Interviewer: A tyrosine in one of the target's loops lies against the binder's CDR3. The target is a minor capsid protein from Ligilactobacillus, possibly just one domain of it, and the binder is a nanobody, numbered sequentially along its chain.

The target sequence: MIDLEERLQEAITSANLDLPTELYSGYLSGLDTPELRLMLLPGSQTIEEDMVGNKTRQFLAEVRMRDDDESRIQDTLYKIASFLDSEAFNLQSGNSSFTFTDLTITDFPHLIYADEGGKLIYTLDFSLTVDTYANGKD

The starting nanobody: EVQLVESGGGLVQAGGSLRLSCAASGSTFSIYSRRWYRQAPGKQRELVASISSDGRAFYVDSVKGRFTISRDNAENTLYLQMNSLKPEDTAVYYCWDLSFEDGEKEYWGQGTQVTVSS

Here is the predicted structure of the unmutated complex.
């Protein structure tokens, strides 16, 4: 099983970004603010396959944040974006299910929803490119 | 609560075009993210395209340049224009909406079959 989402969550959590709340996977509950969620979208797209069946795959991911303090949202999501966009960023599989090659920010933090109670939801969207192997080796 | 109904699927020859529609009804003013997914027999459901409330679109590489996602907010309708169709595009196509109610809530349509013959 590919452990990409777990490694991604760990990488962000361990980066000492001084996040105002815990980063969890899944959908925003709407119970608390600030609330910060990571989601790896289901399914991957095969970009390229070599002669032995190794594949380059693209996964999509989002980090969404809900809060009533827009400055805190922007500070938090831009810290995460800067970390993800850094030259030093890397992920290592814990079970040899993938080799990380690249991460591209597809949309930097932007507002996607504002409710009548003054709560805002922003998203940071990005893609991850990984290699997977025909016989499961890294 | 939101209800989604897809239409526009059918049988088409390779190289042809189809336009899928997804009409949303119910409590639609809280919808802020909309996507098309597809599922071929025996395969996992996969993302095809997404569009945000402000009209920003994303496409997976396999359909980029051939498919166009769009939305009509006044009609609460999502579209997928599919051009240059290939047999590997054969699947049931599902629309997906994300709304905010008591938390984020996802909604799925029942799907529309697209079959591309060679």
């Amino acid at each position: 099983m590919i452990d990409l989402e777990e490694r991604l969550q760990e990488a962000i959590t361990s980066a000492n970004l001084d996040l105002p709340t815990e980063l969890y996977s899944g959908y925003l509950s709407g119970l608390d603010t600030p609330e910060l969620r990571l989601m790896l979208l289901p399914g991957s797209q095969t970009i390229e396959e070599d002669m032995v069946g190794n594949k380059t795959r693209q996964f999509l991911a989002e980090v969404r944040m809900r809060d009533d303090d827009e400055s805190r949202i922007q500070d938090t999501l831009y810290k995460i974006a800067s970390f993800l966009d850094s030259e030093a960023f890397n992920l290592q599989s814990g079970n040899s299910s993938f080799t990380f090659t690249d991460l591209t920010i597809t949309d930097f933090p932007h507002l996607i929803y504002a409710d009548e109670g003054g709560k805002l939801i922003y998203t940071l969207d990005f893609s991850l490119t990984v290699d997977t192997y025909a016989n499961g080796k890294d | 609560e939101v209800q989604l109904v897809e239409s526009g699927g059918g049988l088409v020859q390779a190289g042809g075009s189809l336009r899928l529609s997804c009409a949303a009804s119910g409590s639609t003013f809280s919808i802020y993210s909309r996507r098309w997914y597809r599922q071929a027999p025996g395969k996992q459901r996969e993302l095809v395209a997404s569009i945000s409330s402000d009209g920003r679109a994303f496409y997976v590489d396999s359909v980029k340049g051939r498919f166009t996602i769009s939305r009509d907010n006044a009609e609460n309708t999502l579209y997928l224009q599919m051009n240059s169709l290939k047999p590997e595009d054969t699947a049931v196509y599902y629309c997906w909406d994300l709304s905010f109610e008591d938390g984020e809530k996802e909604y799925w349509g029942q799907g529309t079959q697209v079959t591309v013959s060679s």

What surrounds that tyrosine, Y27?

Designer: The site spans the target loop from Y27 to G30, another from L41 to S44, and strands carrying hydrophobic residues such as L60, I112 and Y113 among charged ones such as R64 and D107. Every structure and outcome here is computed, by comparing predicted interfaces, rather than measured.

Interviewer: What's F100Q, in the binder's CDR3, likely to do to binding?

Designer: Likely diminish it greatly. F100 rests against the target's G30, R66, Y113 and I121, and with glutamine no reliable pose emerges. A polar amide probably cannot replace the ring on this largely nonpolar patch.

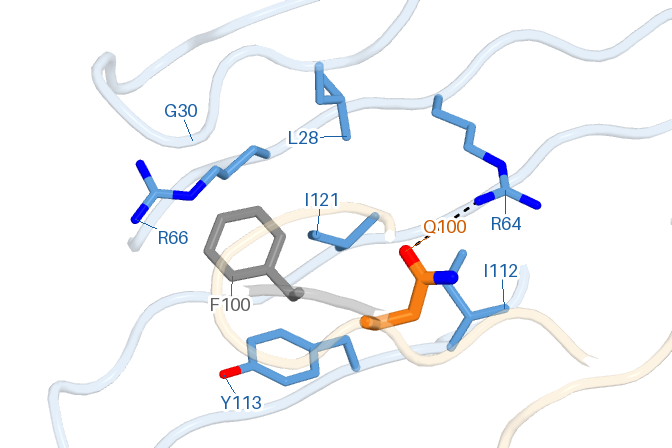
F100Q, with the old side chain gray, the new one orange, and target residues including R66, Y113 and I121 blue. Dashes in these pictures mark polar contacts in a single prediction; the text counts only contacts that most of the models share.

Interviewer: Is R56S, in CDR2, likely to be harmful to binding?

Designer: No, likely neutral. R56 forms a salt bridge with the target's D107, and both hydrogen-bonds to and lies against H110. Serine only grazes D107, so those interactions appear dispensable here.

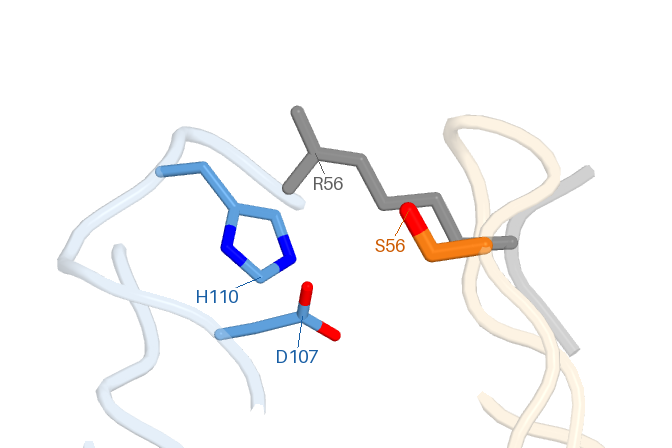
R56S beside the target's D107 and H110.

Interviewer: Say we engineered R56K into the binder. Gain, loss, or no real change?

Designer: No real change is predicted. Lysine keeps the D107 salt bridge and trades the H110 contacts for a hydrogen bond to the target's T106 backbone. The baseline keeps arginine.

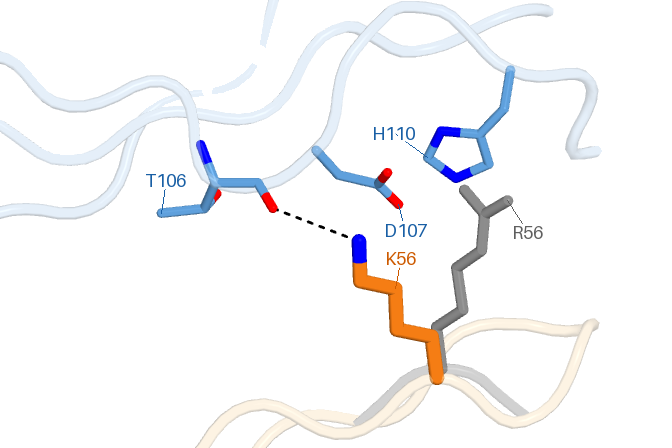
R56K with the target's T106, D107 and H110.

Interviewer: Is the G103K mutant, in CDR3, predicted to be the better binder?

Designer: No, predicted far worse. G103 brushes the target's L28, S29 and G30, and the mutant cannot be placed with confidence. Lysine may crowd that loop, or CDR3 may need a backbone shape that favors glycine.

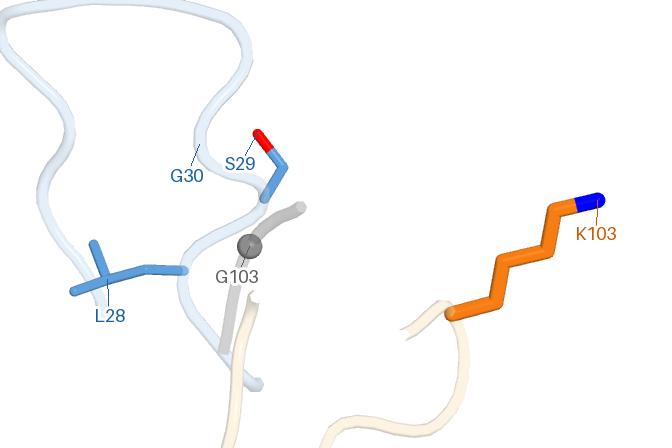
G103K laid onto the baseline pose, beside the target's L28, S29 and G30.

Interviewer: Briefly: S53G/F100Y/G103A and binding?

Designer: Predicted to impair it badly, leaving no dependable pose. S53G removes the CDR2 hydroxyl that hydrogen-bonds to the target's I112 backbone. F100Y adds a hydroxyl to the ring beside Y113, and G103A adds a methyl near the target loop. Any of them could be responsible.

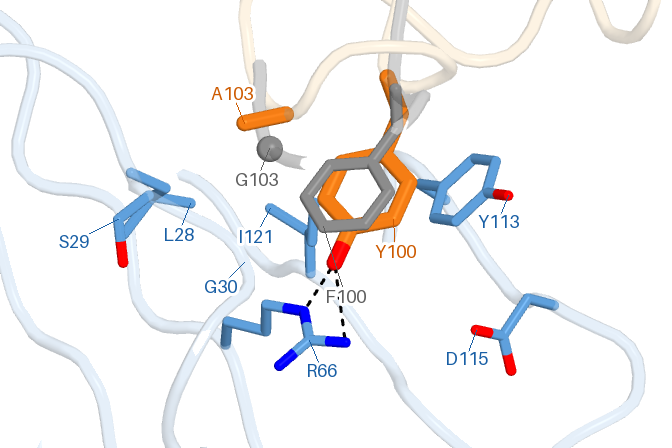
F100Y and G103A with target residues including L28, S29, R66 and Y113.

Interviewer: What's L98Q/D102Y/G103L, all in CDR3, likely to do to binding?

Designer: Likely diminish it, and the pose becomes uncertain. L98 gives the target's Y27 a nonpolar partner, which glutamine makes polar. D102 and G103 only skim the target loop, and both become bulky. Their effects cannot be separated.

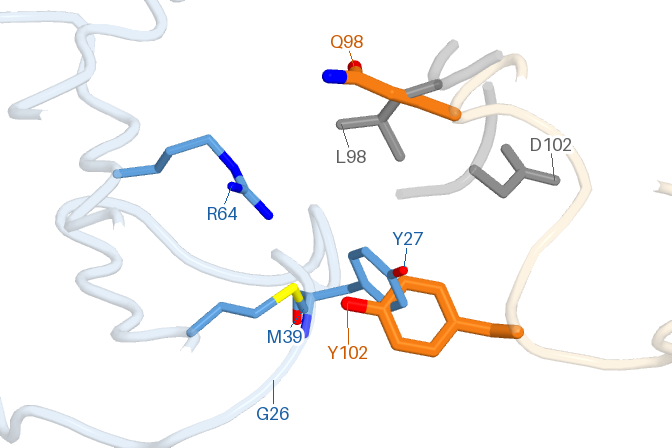
L98Q and D102Y laid onto the baseline pose, near the target's G26, Y27, M39 and R64.

Interviewer: Is S30I/L98V/E104T likely to be harmful to binding?

Designer: Yes, likely very harmful, with no convincing pose. The binder's S30, in CDR1, hardly reaches the target's Y113, and valine shortens the side chain that meets Y27. E104, in CDR3, lies against Y27 and L28, hydrogen-bonds to the L28 backbone and forms a salt bridge with R64. Threonine gives up that charge, though this mutant cannot assign blame.

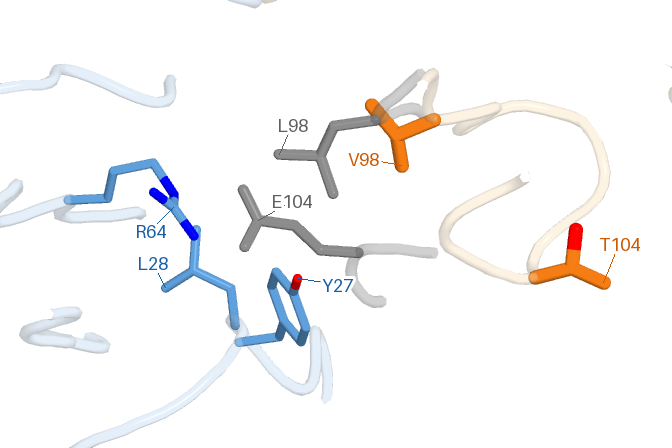
E104T and L98V laid onto the baseline pose, with the target's Y27, L28 and R64.

Interviewer: Say we engineered G103M into the binder. Gain, loss, or no real change?

Designer: A large predicted loss. Glycine's light touch on the target loop gives way to an unresolved pose. Methionine is uncharged yet fares like lysine, which suggests a problem of space or backbone shape.

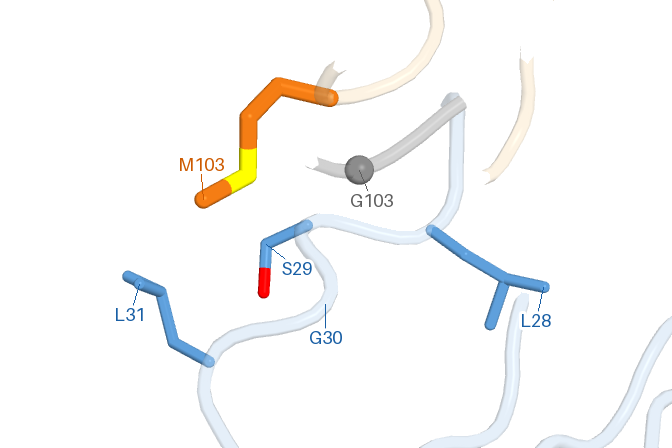
G103M laid onto the baseline pose, beside target residues L28 to L31.

Interviewer: Is the E104M mutant predicted to be the better binder?

Designer: No, predicted far worse, without a trustworthy pose. Methionine has comparable reach, but no carboxylate to pair with the target's R64 or accept a strong hydrogen bond from the L28 backbone. Length alone seems insufficient.

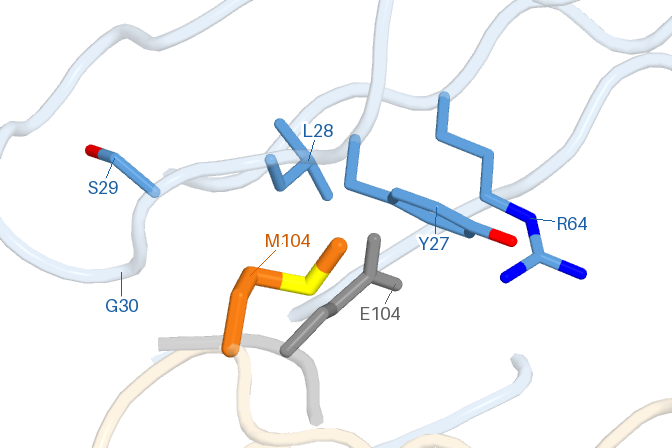
E104M with target residues Y27 to G30 and R64.

Interviewer: Briefly: E104I and binding?

Designer: Expected to impair it severely, and the pose is again unclear. Isoleucine could in principle cover the target's Y27 and L28, but like methionine it lacks glutamate's polar interactions, the probable common cause.

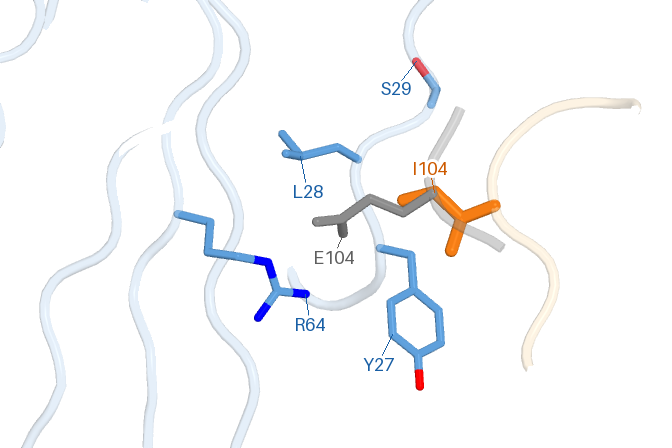
E104I laid onto the baseline pose, with the target's Y27, L28, S29 and R64.

Interviewer: What's S33I/F58Y/D102G likely to do to binding?

Designer: Likely enhance it, and this mutant becomes the baseline. In CDR1, S33 has no consistent contact, whereas isoleucine settles against the target's I112. In CDR2, Y58 lies on L60 just as phenylalanine does. G102 brushes S29, like the aspartate, and also G30. The new hydrophobic contact is a plausible explanation, but no mutant isolates it.

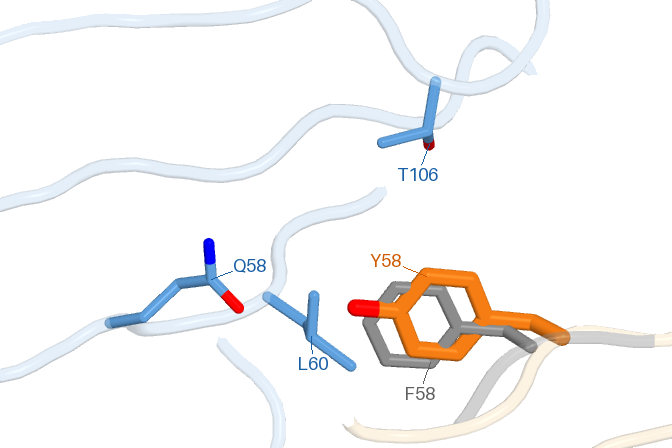
F58Y with the target's Q58, L60 and T106.

Interviewer: On this baseline, is F100Q likely to be harmful to binding?

Designer: Yes, likely very harmful. F100 still sits against the target's R66, Y113 and I121, and glutamine again leaves the placement uncertain. The new mutations apparently cannot make up for the ring.

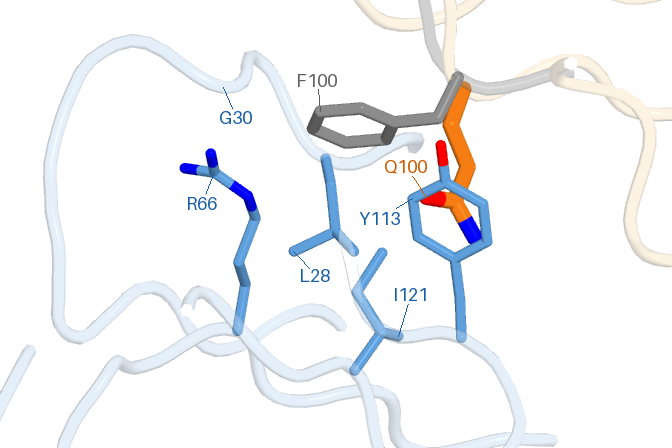
F100Q laid onto the baseline pose, with target residues including R66, Y113 and I121.

Interviewer: Say we engineered F100V instead. Gain, loss, or no real change?

Designer: A large predicted loss, with no credible pose. Valine is nonpolar, but probably too small to span the target's R66, Y113 and I121. Together with glutamine, that points to a need for a broad hydrophobic face.

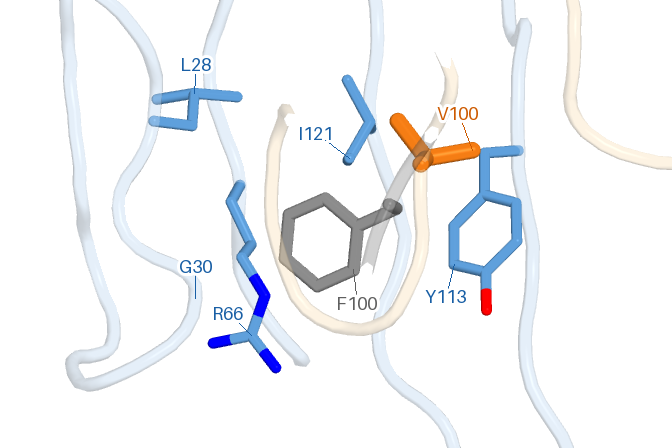
F100V with target residues including R66, Y113 and I121.

Interviewer: Is E104M predicted to be the better binder on this baseline?

Designer: No, predicted far worse here too. Glutamate retains its bonds to the target's L28 and R64, while the methionine mutant finds no settled pose. The dependence on the carboxylate seems to persist.

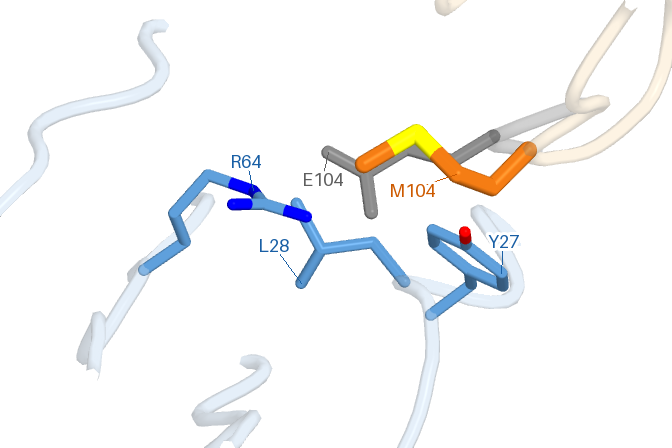
E104M laid onto the baseline pose, with the target's Y27, L28 and R64.

Interviewer: Briefly: S52K, in CDR2, and binding?

Designer: Predicted to improve it, so K52 joins the baseline. Serine only grazes the target's I112. Lysine lies along H110, I112 and T123 and forms salt bridges with D107 and D125. It probably suits these strands because its hydrocarbon stem covers the surface while its charged tip reaches the aspartates.

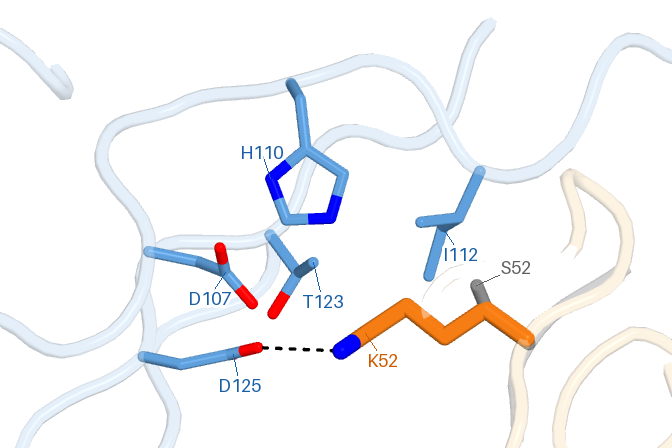
S52K with the target's D107, H110, I112, T123 and D125.

Interviewer: What's R56G likely to do to binding?

Designer: Likely diminish it, so arginine stays. R56 pairs with the target's D107 and leans on H110, while glycine makes no lasting contact. Serine also gives up those interactions, at no apparent cost on the starting design, so lost contacts alone don't explain this. Glycine may loosen CDR2, or the changed baseline may matter.

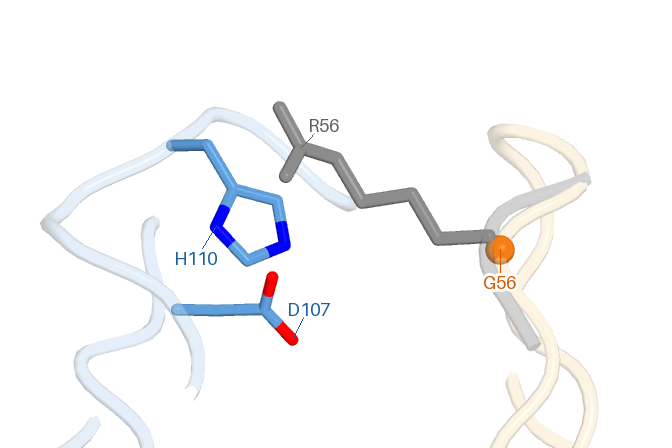
R56G beside the target's D107 and H110.

Interviewer: Which design comes out best overall?

Designer: The one carrying S33I/S52K/F58Y/D102G. It is predicted to bind far better than the start, with moderate confidence in the modelled interface.

Its sequence: EVQLVESGGGLVQAGGSLRLSCAASGSTFSIYIRRWYRQAPGKQRELVASIKSDGRAYYVDSVKGRFTISRDNAENTLYLQMNSLKPEDTAVYYCWDLSFEGGEKEYWGQGTQVTVSS

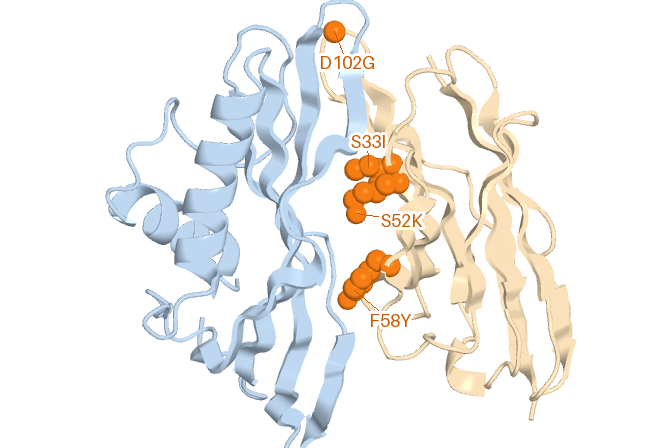
The final complex, with the target pale blue, the binder pale orange, and side chains that differ from the start as orange spheres.

Interviewer: What does this target want from a binder?

Designer: In CDR3, the predictions favor phenylalanine at 100 against the target's R66, Y113 and I121, glycine at 103 beside the target loop, and glutamate at 104 for L28 and R64. In CDR2, they favor lysine at 52 reaching D107 and D125. They also favor I33, Y58 and G102, though only as a set.

The modelled interface further uses the binder's L98 and E106 on Y27, Y32 and S53 at I112, R35 on E62, and framework contacts with P42, Q45 and L60, but none of these binder residues is tested alone. Position 56 accepts lysine or serine on the starting design. The predictions argue against glutamine or valine at 100, long side chains at 103, hydrophobic replacements at 104 and, in the final design, glycine at 56.